# Mutating an antibody Fv against a YolD-like protein

The target is a YolD-like family protein from Bacillaceae.

Target sequence: MKDRGIMKWMPAFIQPEQMKMMKEAQADYYKLEKPVLDEHEIEEINSTILEAIEFTQEVTVTYFENGSFKPCMGYIHFLDQYNKHIRVMDKFEEVHRIKFEDIINVQII

Starting Fv, numbered sequentially along each chain: VH: EVQLVESGGGLVQPGGSLRLSCAASGFTISSYRMNWVRQAPGKGLEWVGFIRSEIFGGTTEYSTSVKGRFTISRDNSKNTLYLQMNSLRAEDTAVYYCARGFDPRLFEFWGQGTLVTVSS VL: DIQMTQSPSSLSASVGDRVTITCRASSSVKYLHWYQQKPGKAPKLLIYDADTLQSGVPSRFSGSGSGTDYTLTISSLQPEDFATYYCQQSGPNSTTFGQGTKLEIK

Every complex here is a computed model, and every binding outcome is a prediction rather than a measurement.

## Heavy-chain G58S and light-chain Y48R

Heavy-chain G58S with light-chain Y48R is predicted to strengthen binding, and this mutant becomes the parent sequence. Light-chain Y48, a framework residue, lies against target F78 and D80 and hydrogen-bonds to D80 and N83. Arginine stays against F78, reaches Y82 and forms a salt bridge with D80. Heavy-chain position 58 in CDR-H2 makes no lasting contact either way, so the charge pair is the likelier explanation, though neither mutation is tested alone.

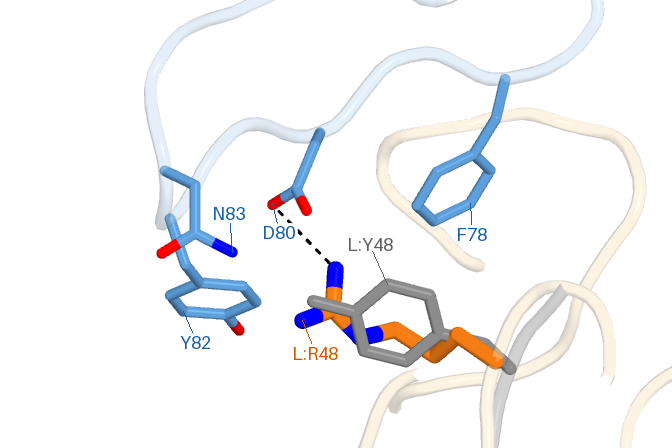
Light-chain Y48R near target F78, D80, Y82 and N83, with the old binder laid onto the new pose: old side chain gray, new one orange, target residues blue. Here and below, any dashes link polar atoms that lie close in one sampled model; the text goes by what most predictions agree on, which may be fewer bonds.

## Heavy-chain L106E and light-chain D51R

Combining heavy-chain L106E and light-chain D51R ranks far worse than the parent. Heavy-chain L106 in CDR-H3 rests on target F78, while light-chain D51 in CDR-L2 only grazes target R87. The mutant has no reliable pose, so its contacts cannot be read. A carboxylate beside an aromatic ring and an arginine near another arginine are both plausible liabilities.

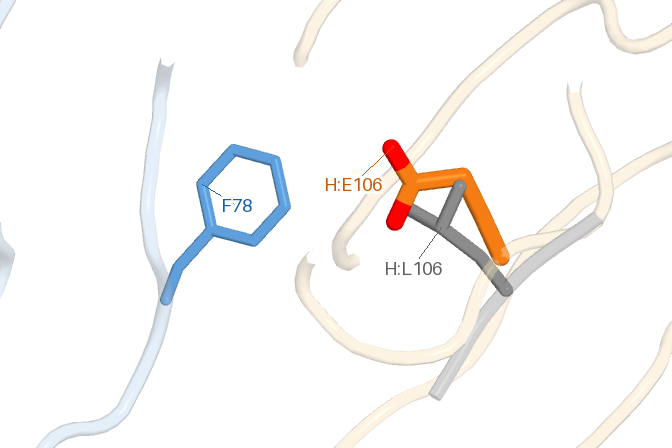
Heavy-chain L106E beside target F78, with the mutant laid onto the parent's pose.

## Heavy-chain L106Q

Heavy-chain L106Q is predicted to impair binding. Glutamine loses leucine's contact with target F78, and the pose shifts: heavy-chain R105 trades its hydrogen bonds to the target's I76 and H77 backbone for others at I53, E54 and T56. Even an uncharged polar side chain seems a poor substitute for leucine against this ring, and the parent stays.

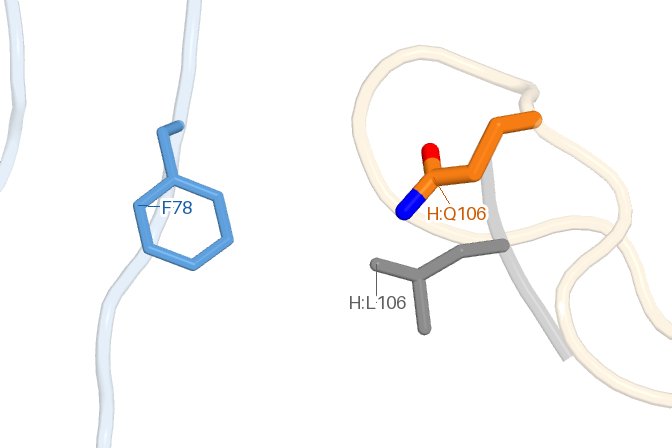
Heavy-chain L106Q beside target F78.

## Heavy-chain R105N and light-chain P92A

The pairing of heavy-chain R105N with light-chain P92A is predicted to weaken binding greatly. In CDR-H3, R105 spans two parts of the target, touching helical I53 and hydrogen-bonding to the strand backbone at I76 and H77. The shorter asparagine holds no stable contact. The Fv adopts a different pose, in which light-chain A92 in CDR-L3 meets target E94, whereas proline brushed E54 and T56. Losing the arginine's reach may explain this, but the two effects are not separated.

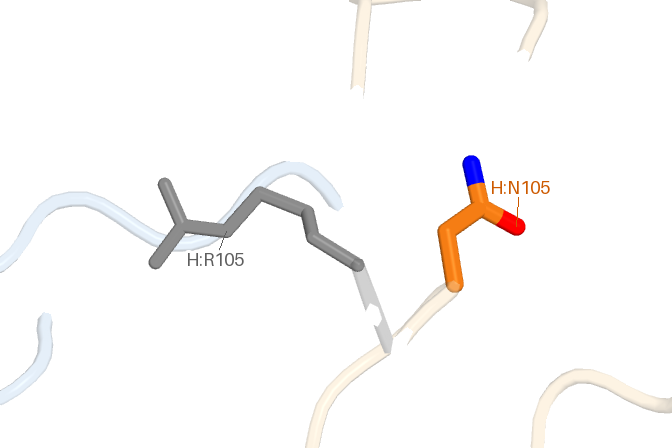
Heavy-chain R105N, with the old binder laid onto the new pose and no target residue close enough to draw.

## Heavy-chain F102Y and light-chain K30S

Together, heavy-chain F102Y and light-chain K30S are predicted to boost binding, giving a new parent sequence. In CDR-H3, F102 contacts target L79 and Q81, whereas tyrosine contacts Q81 and Y82, a polar loop that may suit its hydroxyl. In CDR-L1, K30 hardly meets target H77, but S30 hydrogen-bonds to it through the backbone. Light-chain Q54 also gains a hydrogen bond to target Y82. Either mutation could be responsible.

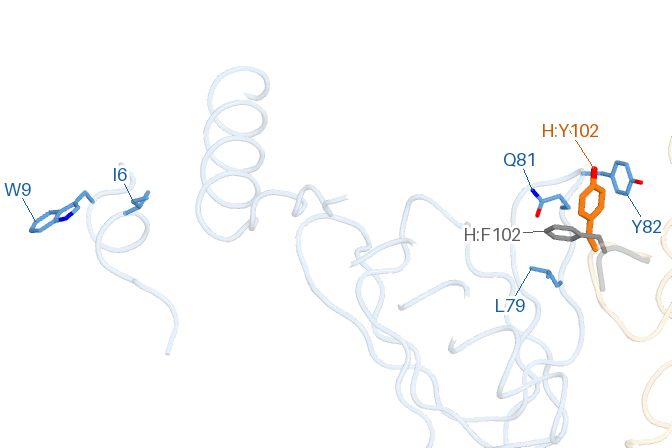
Heavy-chain F102Y with target L79, Q81 and Y82, along with I6 and W9.

## Heavy-chain F107I

With heavy-chain F107I, the mutant ranks much worse. Neither side chain at this CDR-H3 position holds a contact with the target, yet the pose shifts. Heavy-chain Y102 leaves target Q81 and Y82, and heavy-chain D103 leaves F78 and approaches the like-charged E54. The phenylalanine probably supports the shape of the loop, a role that a smaller, branched side chain fills poorly.

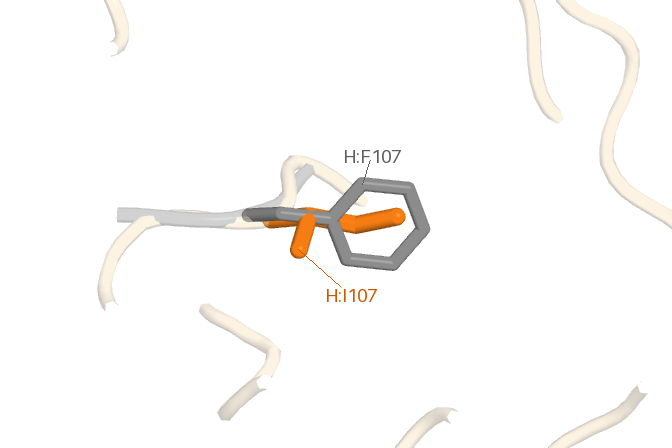
Heavy-chain F107I, with the old binder laid onto the new pose and no target residue near enough to show.

## Light-chain S30K

Light-chain S30K, which restores the starting lysine, is predicted to diminish binding, so serine stays. The backbone hydrogen bond to target H77 survives and therefore does not explain the difference. The losses lie elsewhere: heavy-chain Y102 and light-chain R48 come away from target Y82, and heavy-chain D103 from F78. Serine is favored in this background, perhaps because a small side chain lets the whole interface settle.

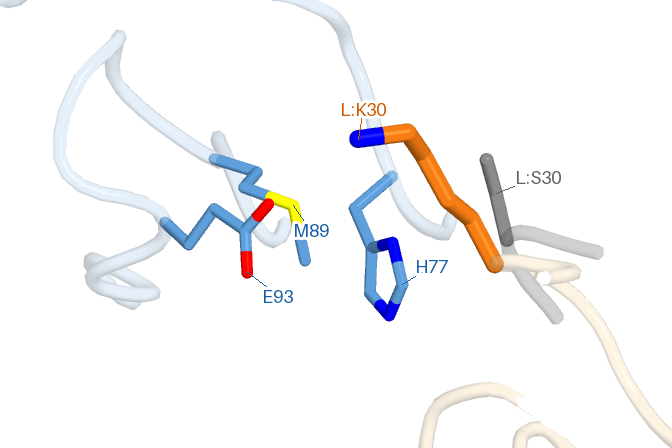
Light-chain S30K near target H77, M89 and E93.

## Light-chain Y31V

Light-chain Y31V is predicted to improve binding and is carried into the parent sequence. Valine preserves the contact that tyrosine makes from CDR-L1 with target H77, and nearby light-chain H33 now reaches target F78. Removing the bulky ring may let the loop sit closer to the strand.

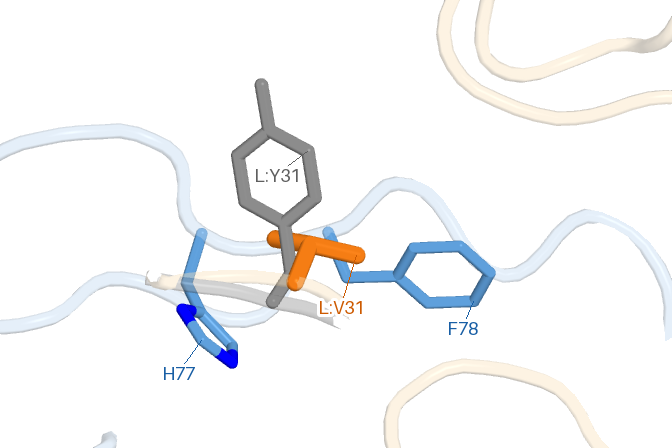
Light-chain Y31V with target H77 and F78.

## Light-chain R48L/D49Q

The light-chain R48L/D49Q mutant ranks far below the parent. Leucine keeps the contact with target F78 but gives up Y82 and the salt bridge to D80. In CDR-L2, D49 hydrogen-bonds to target H77 and pairs with R87. Glutamine still touches H77 and F78 and bonds to the H77 backbone, but cannot form the salt bridge. Packing alone apparently does not make up for the lost charge pairs.

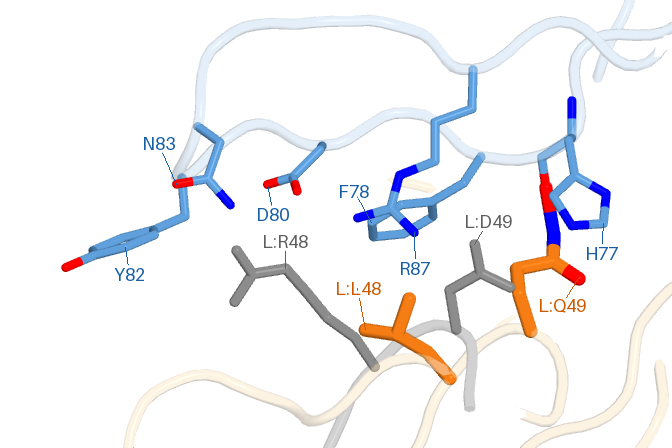
Light-chain R48L/D49Q among target H77, F78, D80, Y82, N83 and R87.

## Light-chain P92N

Light-chain P92N leaves predicted binding about the same. Where proline only skims target E54 and T56, asparagine lies against F55 and hydrogen-bonds to T56. Added contacts need not bring a gain, possibly because a polar group gives up bonds to water to make them. The parent keeps proline.

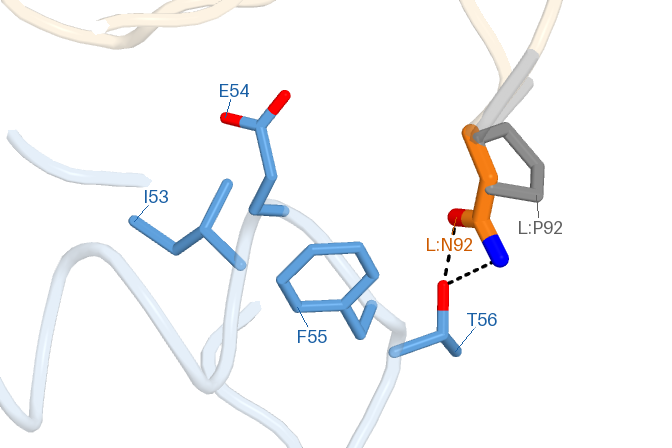
Light-chain P92N near target I53, E54, F55 and T56.

## Heavy-chain Y102N and light-chain R48D

Heavy-chain Y102N plus light-chain R48D is predicted to impair binding severely. Asparagine retains target Q81 but not Y82. Aspartate swaps the salt bridge with target D80 for one with R87, relieving a close approach of positive charges, but it too loses Y82, as does heavy-chain E108. The weakened hold on Y82 and an acid placed near D80 may outweigh the new pair, though the blame cannot be divided.

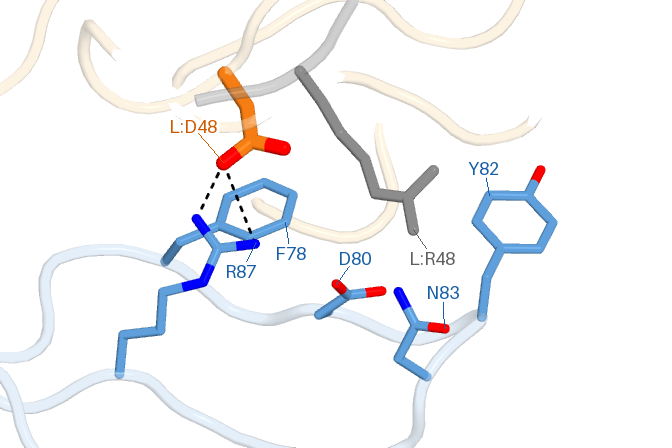
Light-chain R48D with target F78, D80, Y82, N83 and R87.

## Heavy-chain F56Y/R105N

For heavy-chain F56Y/R105N, the ranking is far worse. F56 in CDR-H2 covers L50, E51, E54 and F55 on the target helix. Tyrosine adds a hydrogen bond to the E51 backbone but loses L50. Heavy-chain N105 scarcely reaches target I53 and makes none of arginine's bonds to the strand, again suggesting that asparagine is too short here.

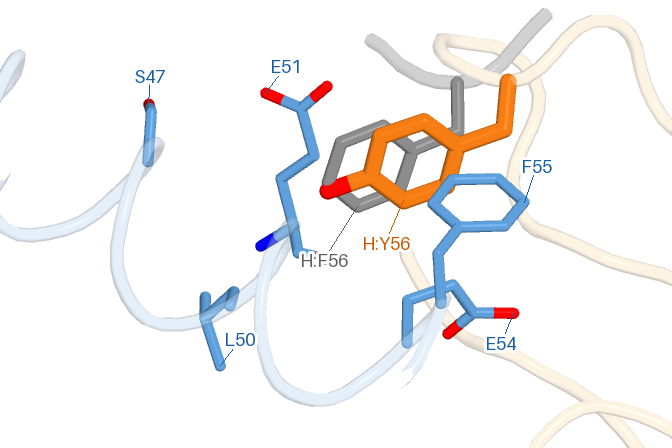
Heavy-chain F56Y, from the F56Y/R105N mutant, against target L50, E51, E54 and F55.

## Heavy-chain F56Y/D103N

Heavy-chain F56Y/D103N is predicted to weaken binding. Tyrosine again exchanges target L50 for a bond to the E51 backbone. In CDR-H3, asparagine keeps aspartate's contact with target F78 and its hydrogen bond to the L79 backbone, but no longer nestles against I53 and L79. Heavy-chain R105 also loses its bonds to the target strand. Either mutation might account for the decline.

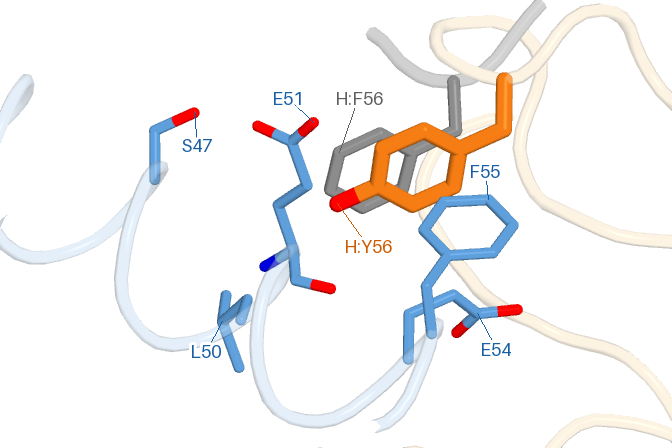
Heavy-chain F56Y, from the F56Y/D103N mutant, beside target L50, E51, E54 and F55.

## Light-chain D49M

On its own, light-chain D49M is predicted to diminish binding sharply. Methionine still lies against target H77 and F78, but the hydrogen bond to H77 and the salt bridge with R87 disappear. Light-chain V31 and H33 lose their target contacts as well. As with the earlier glutamine, filling the space seems insufficient without the negative charge.

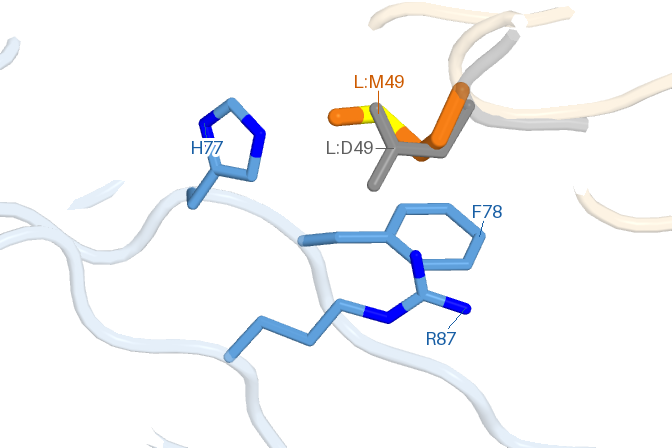
Light-chain D49M with target H77, F78 and R87.

## Heavy-chain R105H

The heavy-chain R105H mutant ranks worse than the parent. Histidine stays against target I53 and hydrogen-bonds to its backbone, but drops the bonds to I76 and H77. Light-chain R48 and Q54 also lose target Y82. Like asparagine, histidine appears unable to link helix and strand as the long arginine does.

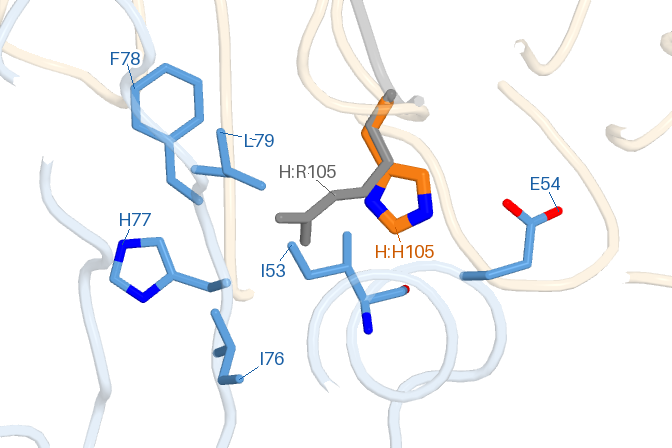
Heavy-chain R105H among target I53, E54, I76, H77, F78 and L79.

## Heavy-chain F56Y

Alone, heavy-chain F56Y is predicted to impair binding. The ring again loses target L50 while gaining a bond to the E51 backbone, and heavy-chain Y102 and D103 slip from Y82 and F78, respectively. The hydroxyl may pull the ring off its nonpolar seat. By comparison, R105N probably adds damage in the double mutant, whereas D103N shows no clear extra cost.

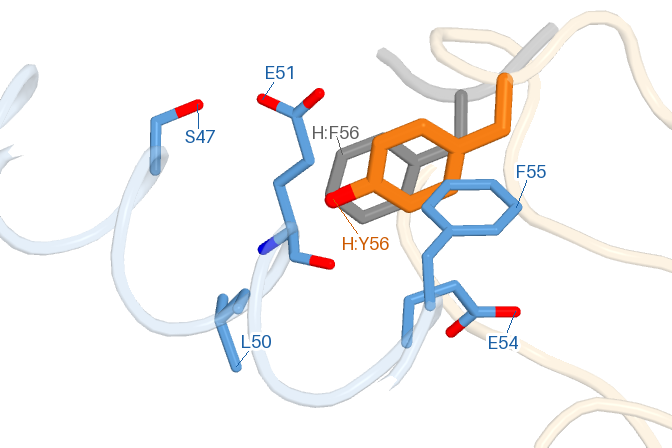
Heavy-chain F56Y alone, with target S47, L50, E51, E54 and F55.

## Heavy-chain P104L and light-chain V31N

Introducing heavy-chain P104L and light-chain V31N is predicted to weaken binding substantially. Leucine keeps proline's contact with target I53, but frees the CDR-H3 backbone from the ring's constraint. Asparagine hardly touches target H77, and light-chain H33 loses F78. New salt bridges from light-chain D51 to target R87 and R97 do not compensate. A looser loop, poorer nonpolar contact at H77, or both could be the cause.

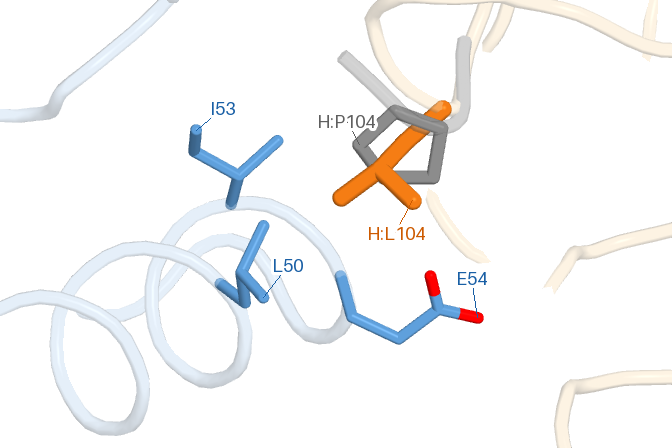
Heavy-chain P104L near target L50, I53 and E54.

## Heavy-chain F56L/Y102K

Heavy-chain F56L/Y102K ranks far worse. It removes both the ring on the target helix and the ring against target Q81 and Y82. The model settles on no trustworthy pose, so the new contacts are unknown. Leucine offers less flat surface and lysine adds charge and flexibility, but neither can be singled out.

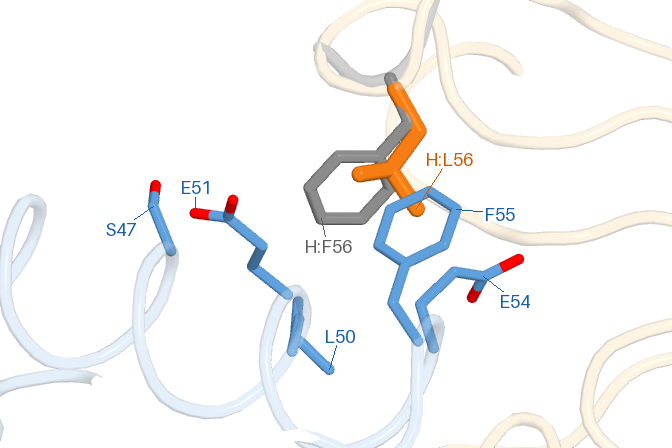
Heavy-chain F56L near target L50, E51, E54 and F55, with the mutant laid onto the parent's pose.

## The best design and what the target favors

The best design carries heavy-chain G58S/F102Y and light-chain K30S/Y31V/Y48R. It ranks far better than the start, and its interface is modeled with confidence.

Final sequence: VH: EVQLVESGGGLVQPGGSLRLSCAASGFTISSYRMNWVRQAPGKGLEWVGFIRSEIFGSTTEYSTSVKGRFTISRDNSKNTLYLQMNSLRAEDTAVYYCARGYDPRLFEFWGQGTLVTVSS VL: DIQMTQSPSSLSASVGDRVTITCRASSSVSVLHWYQQKPGKAPKLLIRDADTLQSGVPSRFSGSGSGTDYTLTISSLQPEDFATYYCQQSGPNSTTFGQGTKLEIK

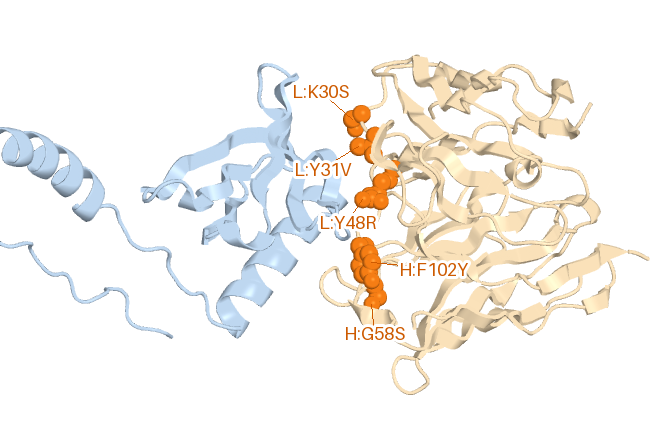
The whole final complex, with the target pale blue, the binder pale orange and side chains that differ from the start as orange spheres.

On the target helix, the predictions favor phenylalanine over tyrosine at heavy-chain 56, covering target L50, E51, E54 and F55. Heavy-chain R33 and R52 form salt bridges with target E54, although neither is varied.

Between helix and strand, the favored CDR-H3 has a long arginine at heavy-chain 105 to reach the target backbone, and a nonpolar leucine at 106 against target F78. Heavy-chain F107 is worth keeping despite its lack of direct contact. Evidence for heavy-chain P104 and an aromatic residue at 102 comes only from double mutants.

Along the strand, the predictions favor an acid at light-chain 49 for target H77 and R87 and, less conclusively, an arginine at light-chain 48 for target D80. Small side chains suit the approach to target H77, with serine at light-chain 30 and valine at 31. Target Y82 is held by heavy-chain Y102 and E108 and light-chain R48 and Q54, and many lower-ranking mutants loosen that hold.

The changes to avoid, by these predictions, are neutralizing light-chain D49, shortening heavy-chain R105, making heavy-chain L106 polar, and trading nonpolar packing on the target helix for an extra hydrogen bond.